# Editing a nanobody against a Xanthocytophaga zeta toxin domain protein

The surface covered by this nanobody begins at the target's N-terminal strand, crosses the face of neighbouring strands and extends to a loop and a short C-terminal helix. The target is a zeta toxin domain-containing protein from Xanthocytophaga, and the sequence used may represent a single domain. Every structure and every effect on binding described here was computed, not measured.

Target sequence: MNVSSTEELYGDQYTTVYFLLVQKIAIVKVHNAFVPMSNYREALRQIAGFAEQRQINKLIIDAQNLVAYHRPSVEWSFTDWKRQAFNHGLSVYCYVLPRNEEYQKKLKNEIHRIKNANPDLGFLKQIRISFCDSLDEAVME

Starting nanobody (VHH): QVQLQESGGGLVQAGGSLRLSCAASGSTISNNLMTWYRQAPGKQREWVATMLSETLILYASSVEGRFTLSRDNAKNTVYLQMNSLKPEDTAVYYCNLNRNGQRYWGQGTQVTVSS

The two are predicted to dock like this:
Amino acid sequence: MNVSSTEELYGDQYTTVYFLLVQKIAIVKVHNAFVPMSNYREALRQIAGFAEQRQINKLIIDAQNLVAYHRPSVEWSFTDWKRQAFNHGLSVYCYVLPRNEEYQKKLKNEIHRIKNANPDLGFLKQIRISFCDSLDEAVME
Amino acid sequence: QVQLQESGGGLVQAGGSLRLSCAASGSTISNNLMTWYRQAPGKQREWVATMLSETLILYASSVEGRFTLSRDNAKNTVYLQMNSLKPEDTAVYYCNLNRNGQRYWGQGTQVTVSS
């Protein structure tokens, strides 16, 4: 059992963001099968603002509930948002994969496609993205 | 219809202990996000603890090491064991169940810690 001293950074109907104080890990818990574009971008914007002031060693995106996503928002998160976060020292990401196996494959393939389609974004080569089957695995890695 | 009922609050001296219970009906707790919040008079509601998974439980820094979140799936109930209580812990404690983004709240239970 993992027990951690934590802050809740942000919450809405679709996501809650926790920050593990000792490990300096941010966890985005997705509550729904889908997160609307505006809520997705707002949650990420809040994390980027936090990263300006506090070190985040790893961002875990708990996508276990997802069965759909907004492709342009996911691409924006890689091409624009992650660049901003990278400038504040965030270079390690872990995705806890969706429980739905078909969607799990789609999400992994989309992330690989985005990275391969943007070779001119040098920072994308300097970030590490891993895929995990559970939150426990993601925290321990 | 999801309903949450908190109980176990009361008056206790500093250093004492209380165990809060949150009994759920209309939904199981095992597949849903269970969280405790608290609110002192004149203050904003404060997050206390969340059970993210069976093995990953998160605590606010102000309560870590003193409070323990647990659940009993057979009774469809979550518990907040509060030890080494301080006057600063005085608040109404609320249980929250989040099912696919739908949030359900209990009525709250008062905890008062005297010095």

Residues are numbered sequentially along each chain, not by an antibody scheme. In the starting model, the binder's CDR2 and adjoining framework lay along the target's N-terminal strand and against target Tyr18, Leu20 and Leu135, while CDR3 reached target Thr16, His31 and Asn32. A script chose the binder edits. Each variant was made from, and compared with, the working design, meaning the best one up to that point.

Variant 1. Asn100Thr, in CDR3, was predicted to be damaging. The asparagine had made a backbone hydrogen bond to target Asn32. Threonine branches close to the main chain and may have suited the loop less well, but the variant could not be placed reliably on the target, so the cause remained unknown. The edit was dropped.

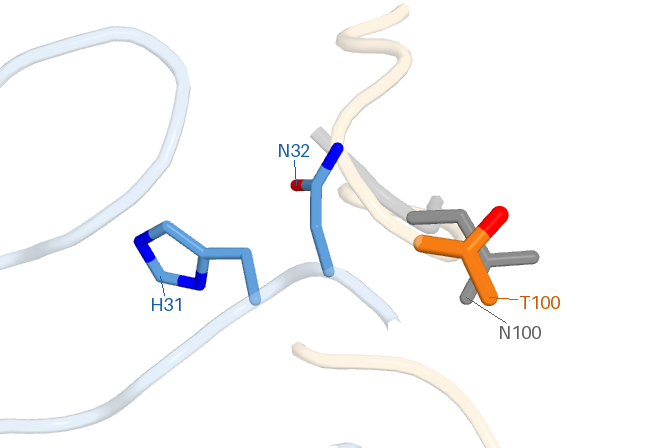
Asn100Thr near target His31 and Asn32, with the old side chain in gray, the new one in orange and target residues in blue. In every panel, a dashed line is a polar contact in that particular model; the description keeps to bonds found in a majority of the models.

Variant 2. Leu52Met in CDR2 and Gly101Ser in CDR3 were together predicted to be severely damaging. Leu52 had nestled among target Tyr18, Ile27, Lys29 and Leu135, and the Gly101 backbone had bonded to target Asn32. With no trustworthy model of the new complex, neither edit could be singled out, and both were discarded.

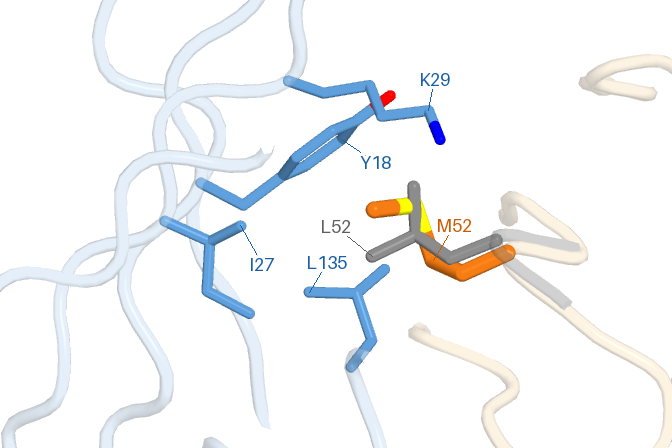
Leu52Met with target Tyr18, Ile27, Lys29 and Leu135.

Variant 3. For Leu33Asp, in CDR1, the prediction was strongly advantageous. Leucine had only grazed target Tyr18 and His31, whereas aspartate formed a salt bridge with target Lys29. Turning a nearly idle hydrophobic side chain into a charge partner probably outweighed the loss of the bond between binder Asn100 and target Asn32. This became the working design.

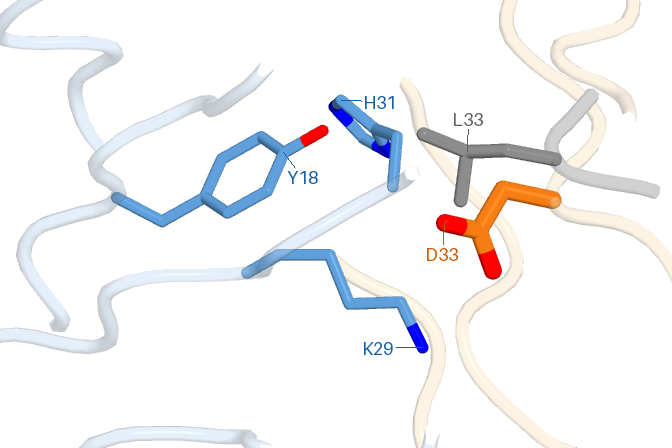
Leu33Asp with target Tyr18, Lys29 and His31.

Variant 4. Tyr59Val at the end of CDR2, combined with Asn98Asp in CDR3, was predicted to be advantageous. Like tyrosine, valine rested against target Val3 and paired through its backbone with target Ser4 and Thr6. Asp98 kept the asparagine's hydrogen bond to target His31, though not its packing. Valine favours strand conformations, which may have helped, but the contacts showed no clear gain and the credit could not be divided here. Both edits were carried forward.

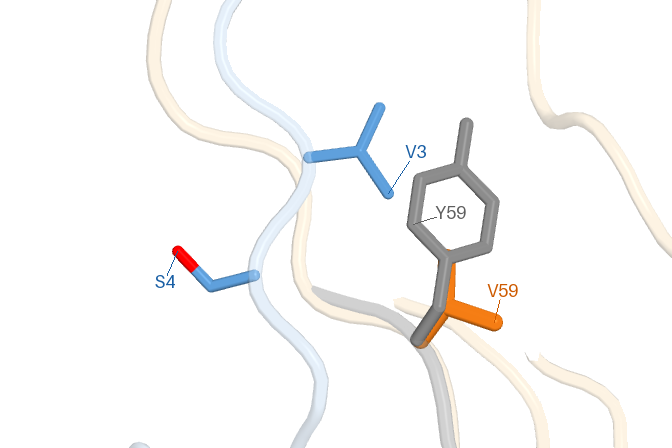
Tyr59Val beside target Val3 and Ser4.

Variant 5. Val59His was predicted to be damaging. Histidine retained the backbone bond to target Thr6 but lost the one to Ser4, and neither it nor binder Ile57 kept its earlier packing, on target Val3 and Met1 respectively. A polar ring apparently fitted this strand pairing less well than a compact hydrophobic group. Valine stayed.

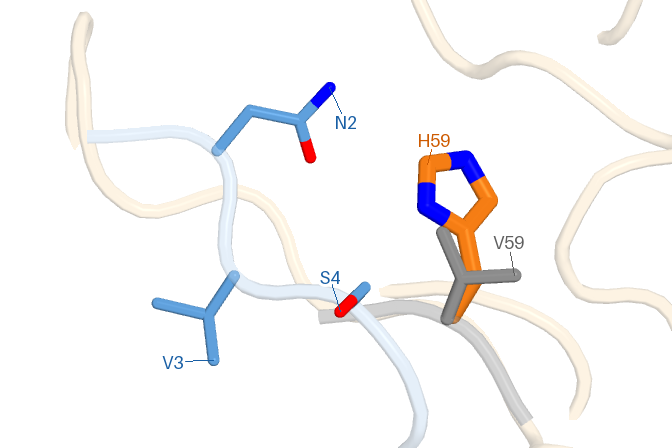
Val59His beside target Asn2, Val3 and Ser4.

Variant 6. The CDR3 pair Asp98Gly and Arg103Asn was predicted to be highly damaging. In the working design both original residues hydrogen-bonded to target His31, and the arginine also lay against it. Gly98 scarcely reached that histidine, and the shorter Asn103 only brushed target Asp12 and Gln13. Releasing His31 was a likely cause, although the share of each edit was unclear. Neither was kept.

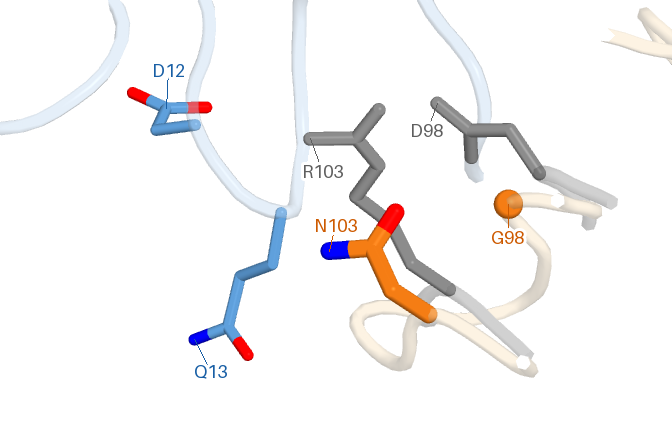
Arg103Asn and Asp98Gly near target Asp12 and Gln13, with the old binder laid onto the new pose.

Variant 7. Ser53Lys, in CDR2, was also predicted to be very damaging. Serine had hydrogen-bonded to target Asp136. Although lysine might seem a natural partner for an aspartate, it lost that bond and brought its positive charge close to the target's Arg99. Repulsion probably contributed, and new contacts from binder Glu54 and Thr55 did not compensate. The edit was rejected.

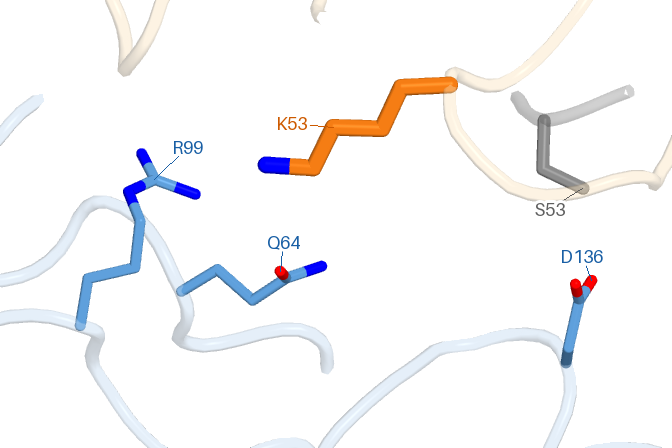
Ser53Lys with target Gln64, Arg99 and Asp136.

Variant 8. At the same position, Ser53Thr was predicted to be advantageous. Threonine preserved the hydrogen bond to target Asp136 and added packing against target Leu135 and Asp136, while binder Leu56 settled against target Asn2. The extra methyl group seemed to fill space without sacrificing the hydroxyl. Thr53 joined the working design.

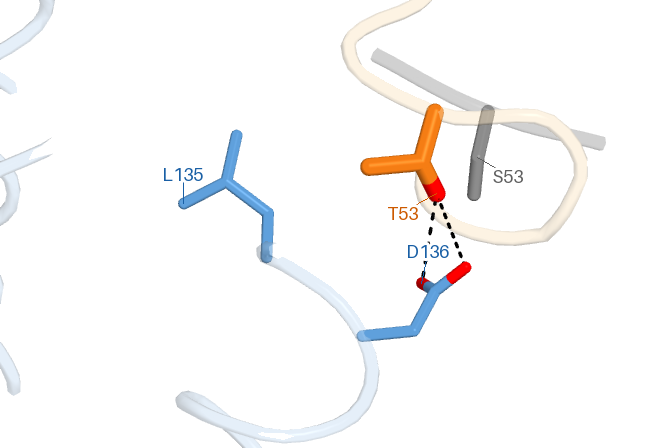
Ser53Thr with target Leu135 and Asp136.

Variant 9. Restoring the original residue with Val59Tyr was predicted to be strongly damaging. Tyrosine made the same contacts with target Val3, Ser4 and Thr6 as valine, so these did not explain the size of the effect. Nearby, binder Ile57 slipped off target Val3 and binder Glu64 lost a hydrogen bond to target Ser5, hinting that the ring disturbed its neighbours. Valine was retained, and this isolated reversal suggested that it had contributed to variant 4.

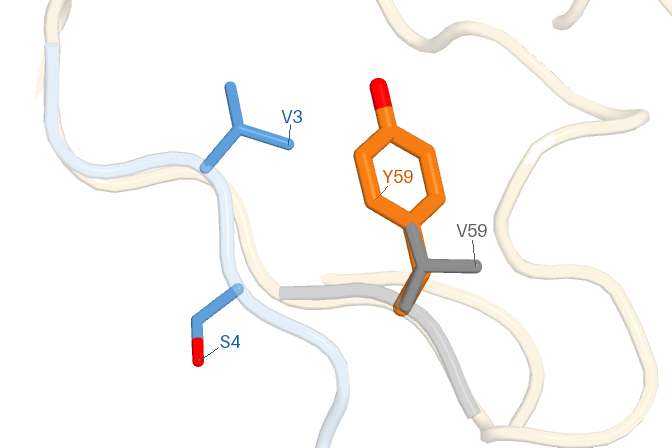
Val59Tyr beside target Val3 and Ser4.

Variant 10. An advantageous effect was predicted for Gly101Ala in CDR3. Glycine, which by now made a backbone hydrogen bond to target Asn65, gave way to a residue that fitted against target Asn32, Ala33 and Asn65. The methyl group probably filled a shallow recess between these loops and may also have steadied CDR3. The edit was adopted.

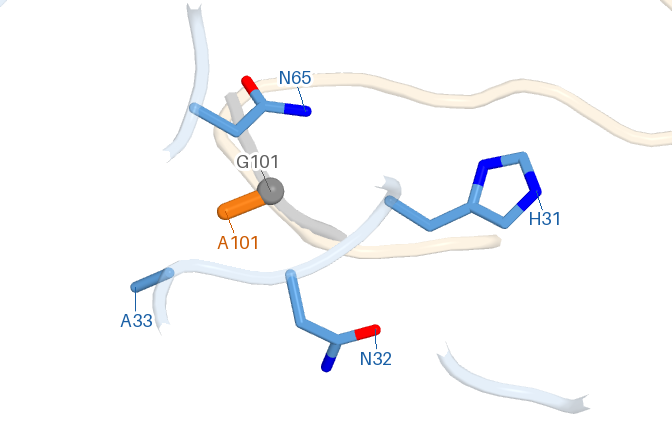
Gly101Ala with target His31, Asn32, Ala33 and Asn65.

Variant 11. Ile57Met and Val59Trp, both in the CDR2 strand, were jointly predicted to be severely damaging. Ile57 had packed against target Met1 and Val3 and paired through its backbone with target Asn2 and Ser4, but methionine hardly engaged any of them. Tryptophan kept valine's contacts and also leaned on target Ser4. The visible loss was at position 57, yet the large ring could have helped cause it. Both edits were set aside.

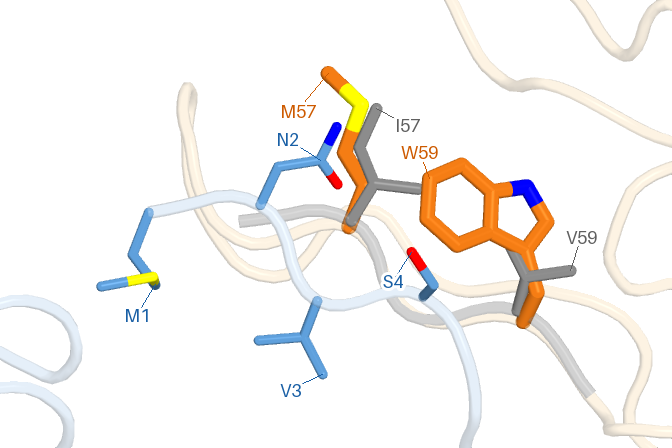
Val59Trp and Ile57Met along target Met1, Asn2, Val3 and Ser4.

Variant 12. Enlarging the CDR3 side chain with Ala101Val was predicted to be damaging. Valine touched the same target residues as alanine, Asn32, Ala33 and Asn65, but binder Arg103 lost its hydrogen bond to target His31. The recess seemed to take a methyl group comfortably and a branched group only at a neighbour's expense. Alanine remained.

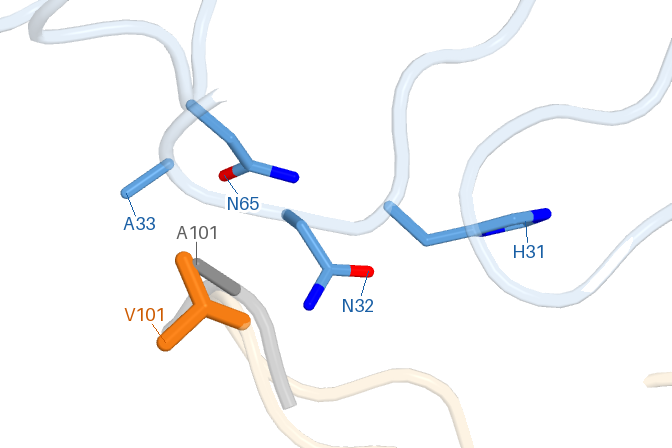
Ala101Val with target His31, Asn32, Ala33 and Asn65.

Variant 13. Ile57Arg, in CDR2, was predicted to be damaging. Arginine maintained the backbone bonds to target Asn2 and Ser4 but gave up isoleucine's packing against target Met1 and Val3. This suggested that strand pairing was only part of the position's role, and that those hydrophobic side chains needed a matching partner. The working design was unchanged.

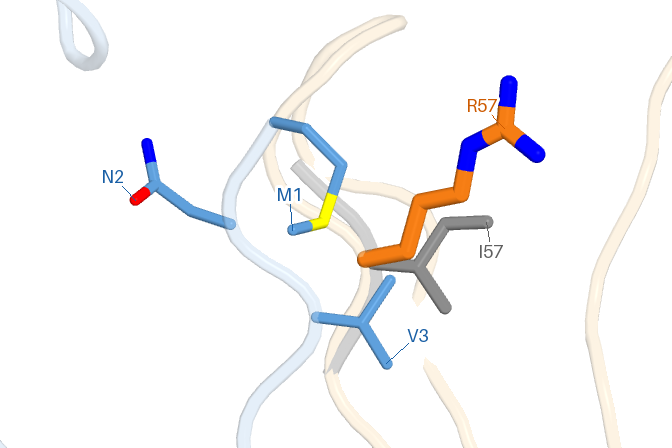
Ile57Arg beside target Met1, Asn2 and Val3.

Variant 14. Val59Tyr, now tried with Ala101 present, was again predicted to be damaging, though less severely. This time tyrosine lost the packing on target Val3 and the backbone bond to target Ser4, keeping only the bond to Thr6. Binder Ile57 once more left target Val3, consistent with a ring unsettling this stretch. Valine was kept.

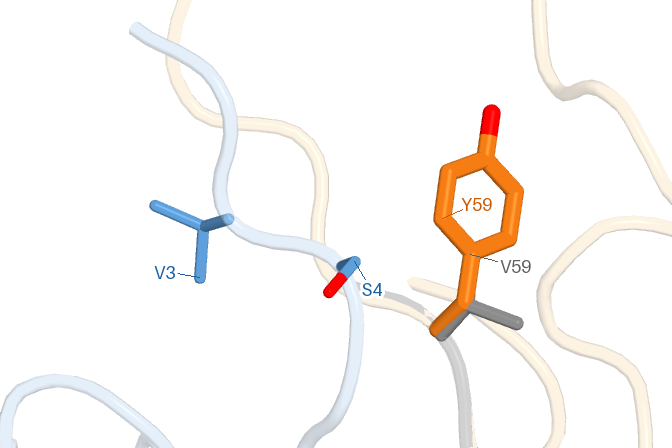
Val59Tyr with target Val3 and Ser4.

Variant 15. For Arg103His, in CDR3, the prediction was highly damaging. Arginine had bonded to and packed against target His31, whereas histidine lay against target Gln13 and bonded to its backbone. Binder Ala101 also lost touch with target Asn65. Like asparagine in variant 6, the shorter residue missed His31, suggesting that arginine's reach mattered. The edit was not kept.

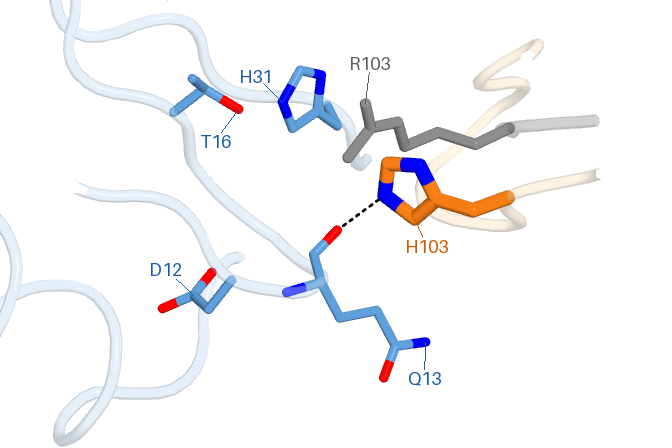
Arg103His with target Asp12, Gln13, Thr16 and His31.

Variant 16. Asp33Ile, in CDR1, was predicted to be very damaging. Isoleucine could lie against target Lys29 but could not replace the salt bridge, and binder Arg103 lost its bond to target His31 as well. Since both leucine and isoleucine fared far worse than aspartate, the negative charge appeared to be what this position needed. Aspartate stayed.

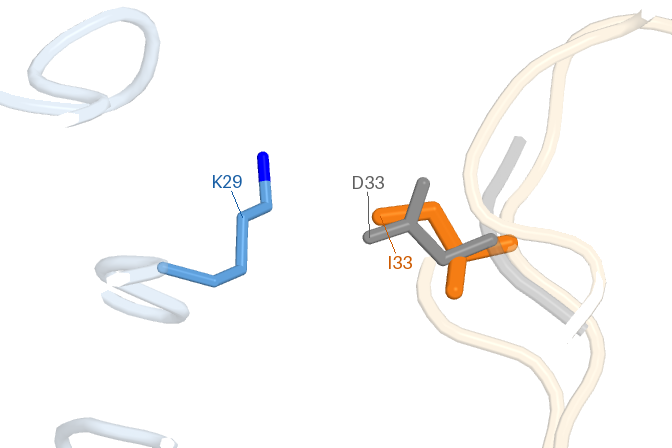
Asp33Ile beside target Lys29.

The best design overall was variant 10, which carried Leu33Asp, Ser53Thr, Tyr59Val, Asn98Asp and Gly101Ala. It was predicted to bind far better than the starting nanobody, and its interface was modelled with confidence.

Final nanobody: QVQLQESGGGLVQAGGSLRLSCAASGSTISNNDMTWYRQAPGKQREWVATMLTETLILVASSVEGRFTLSRDNAKNTVYLQMNSLKPEDTAVYYCNLDRNAQRYWGQGTQVTVSS

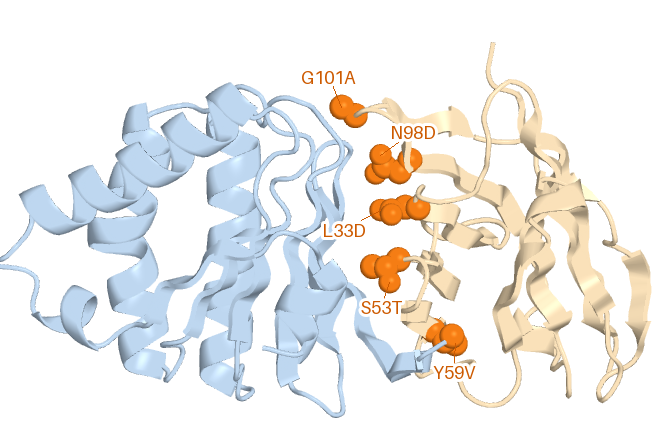
The whole final complex, with the target in pale blue, the binder in pale orange and side chains that differ from the start as orange spheres.

Against this target, the predictions favoured a binder that paired with the N-terminal strand through the backbone of positions 55, 57, 59 and 61, with branched hydrophobic Ile57 and Val59 covering target Met1 and Val3. Binder Trp47, Thr50 and Leu58 met target Tyr18 in the final model, though these positions were never varied. Around this core, the predictions favoured an acidic residue at 33 facing target Lys29, threonine at 53 against target Leu135 and Asp136, and a small alanine at 101. They also favoured holding target His31 with a long arginine at 103, accompanied by Asp98, whose own contribution was not isolated. The choices they disfavoured were rings at 59, arginine at 57, a positive charge at 53 near the target's Arg99, hydrophobic residues at 33, threonine at 100, extra bulk at 101 and shorter side chains at 103.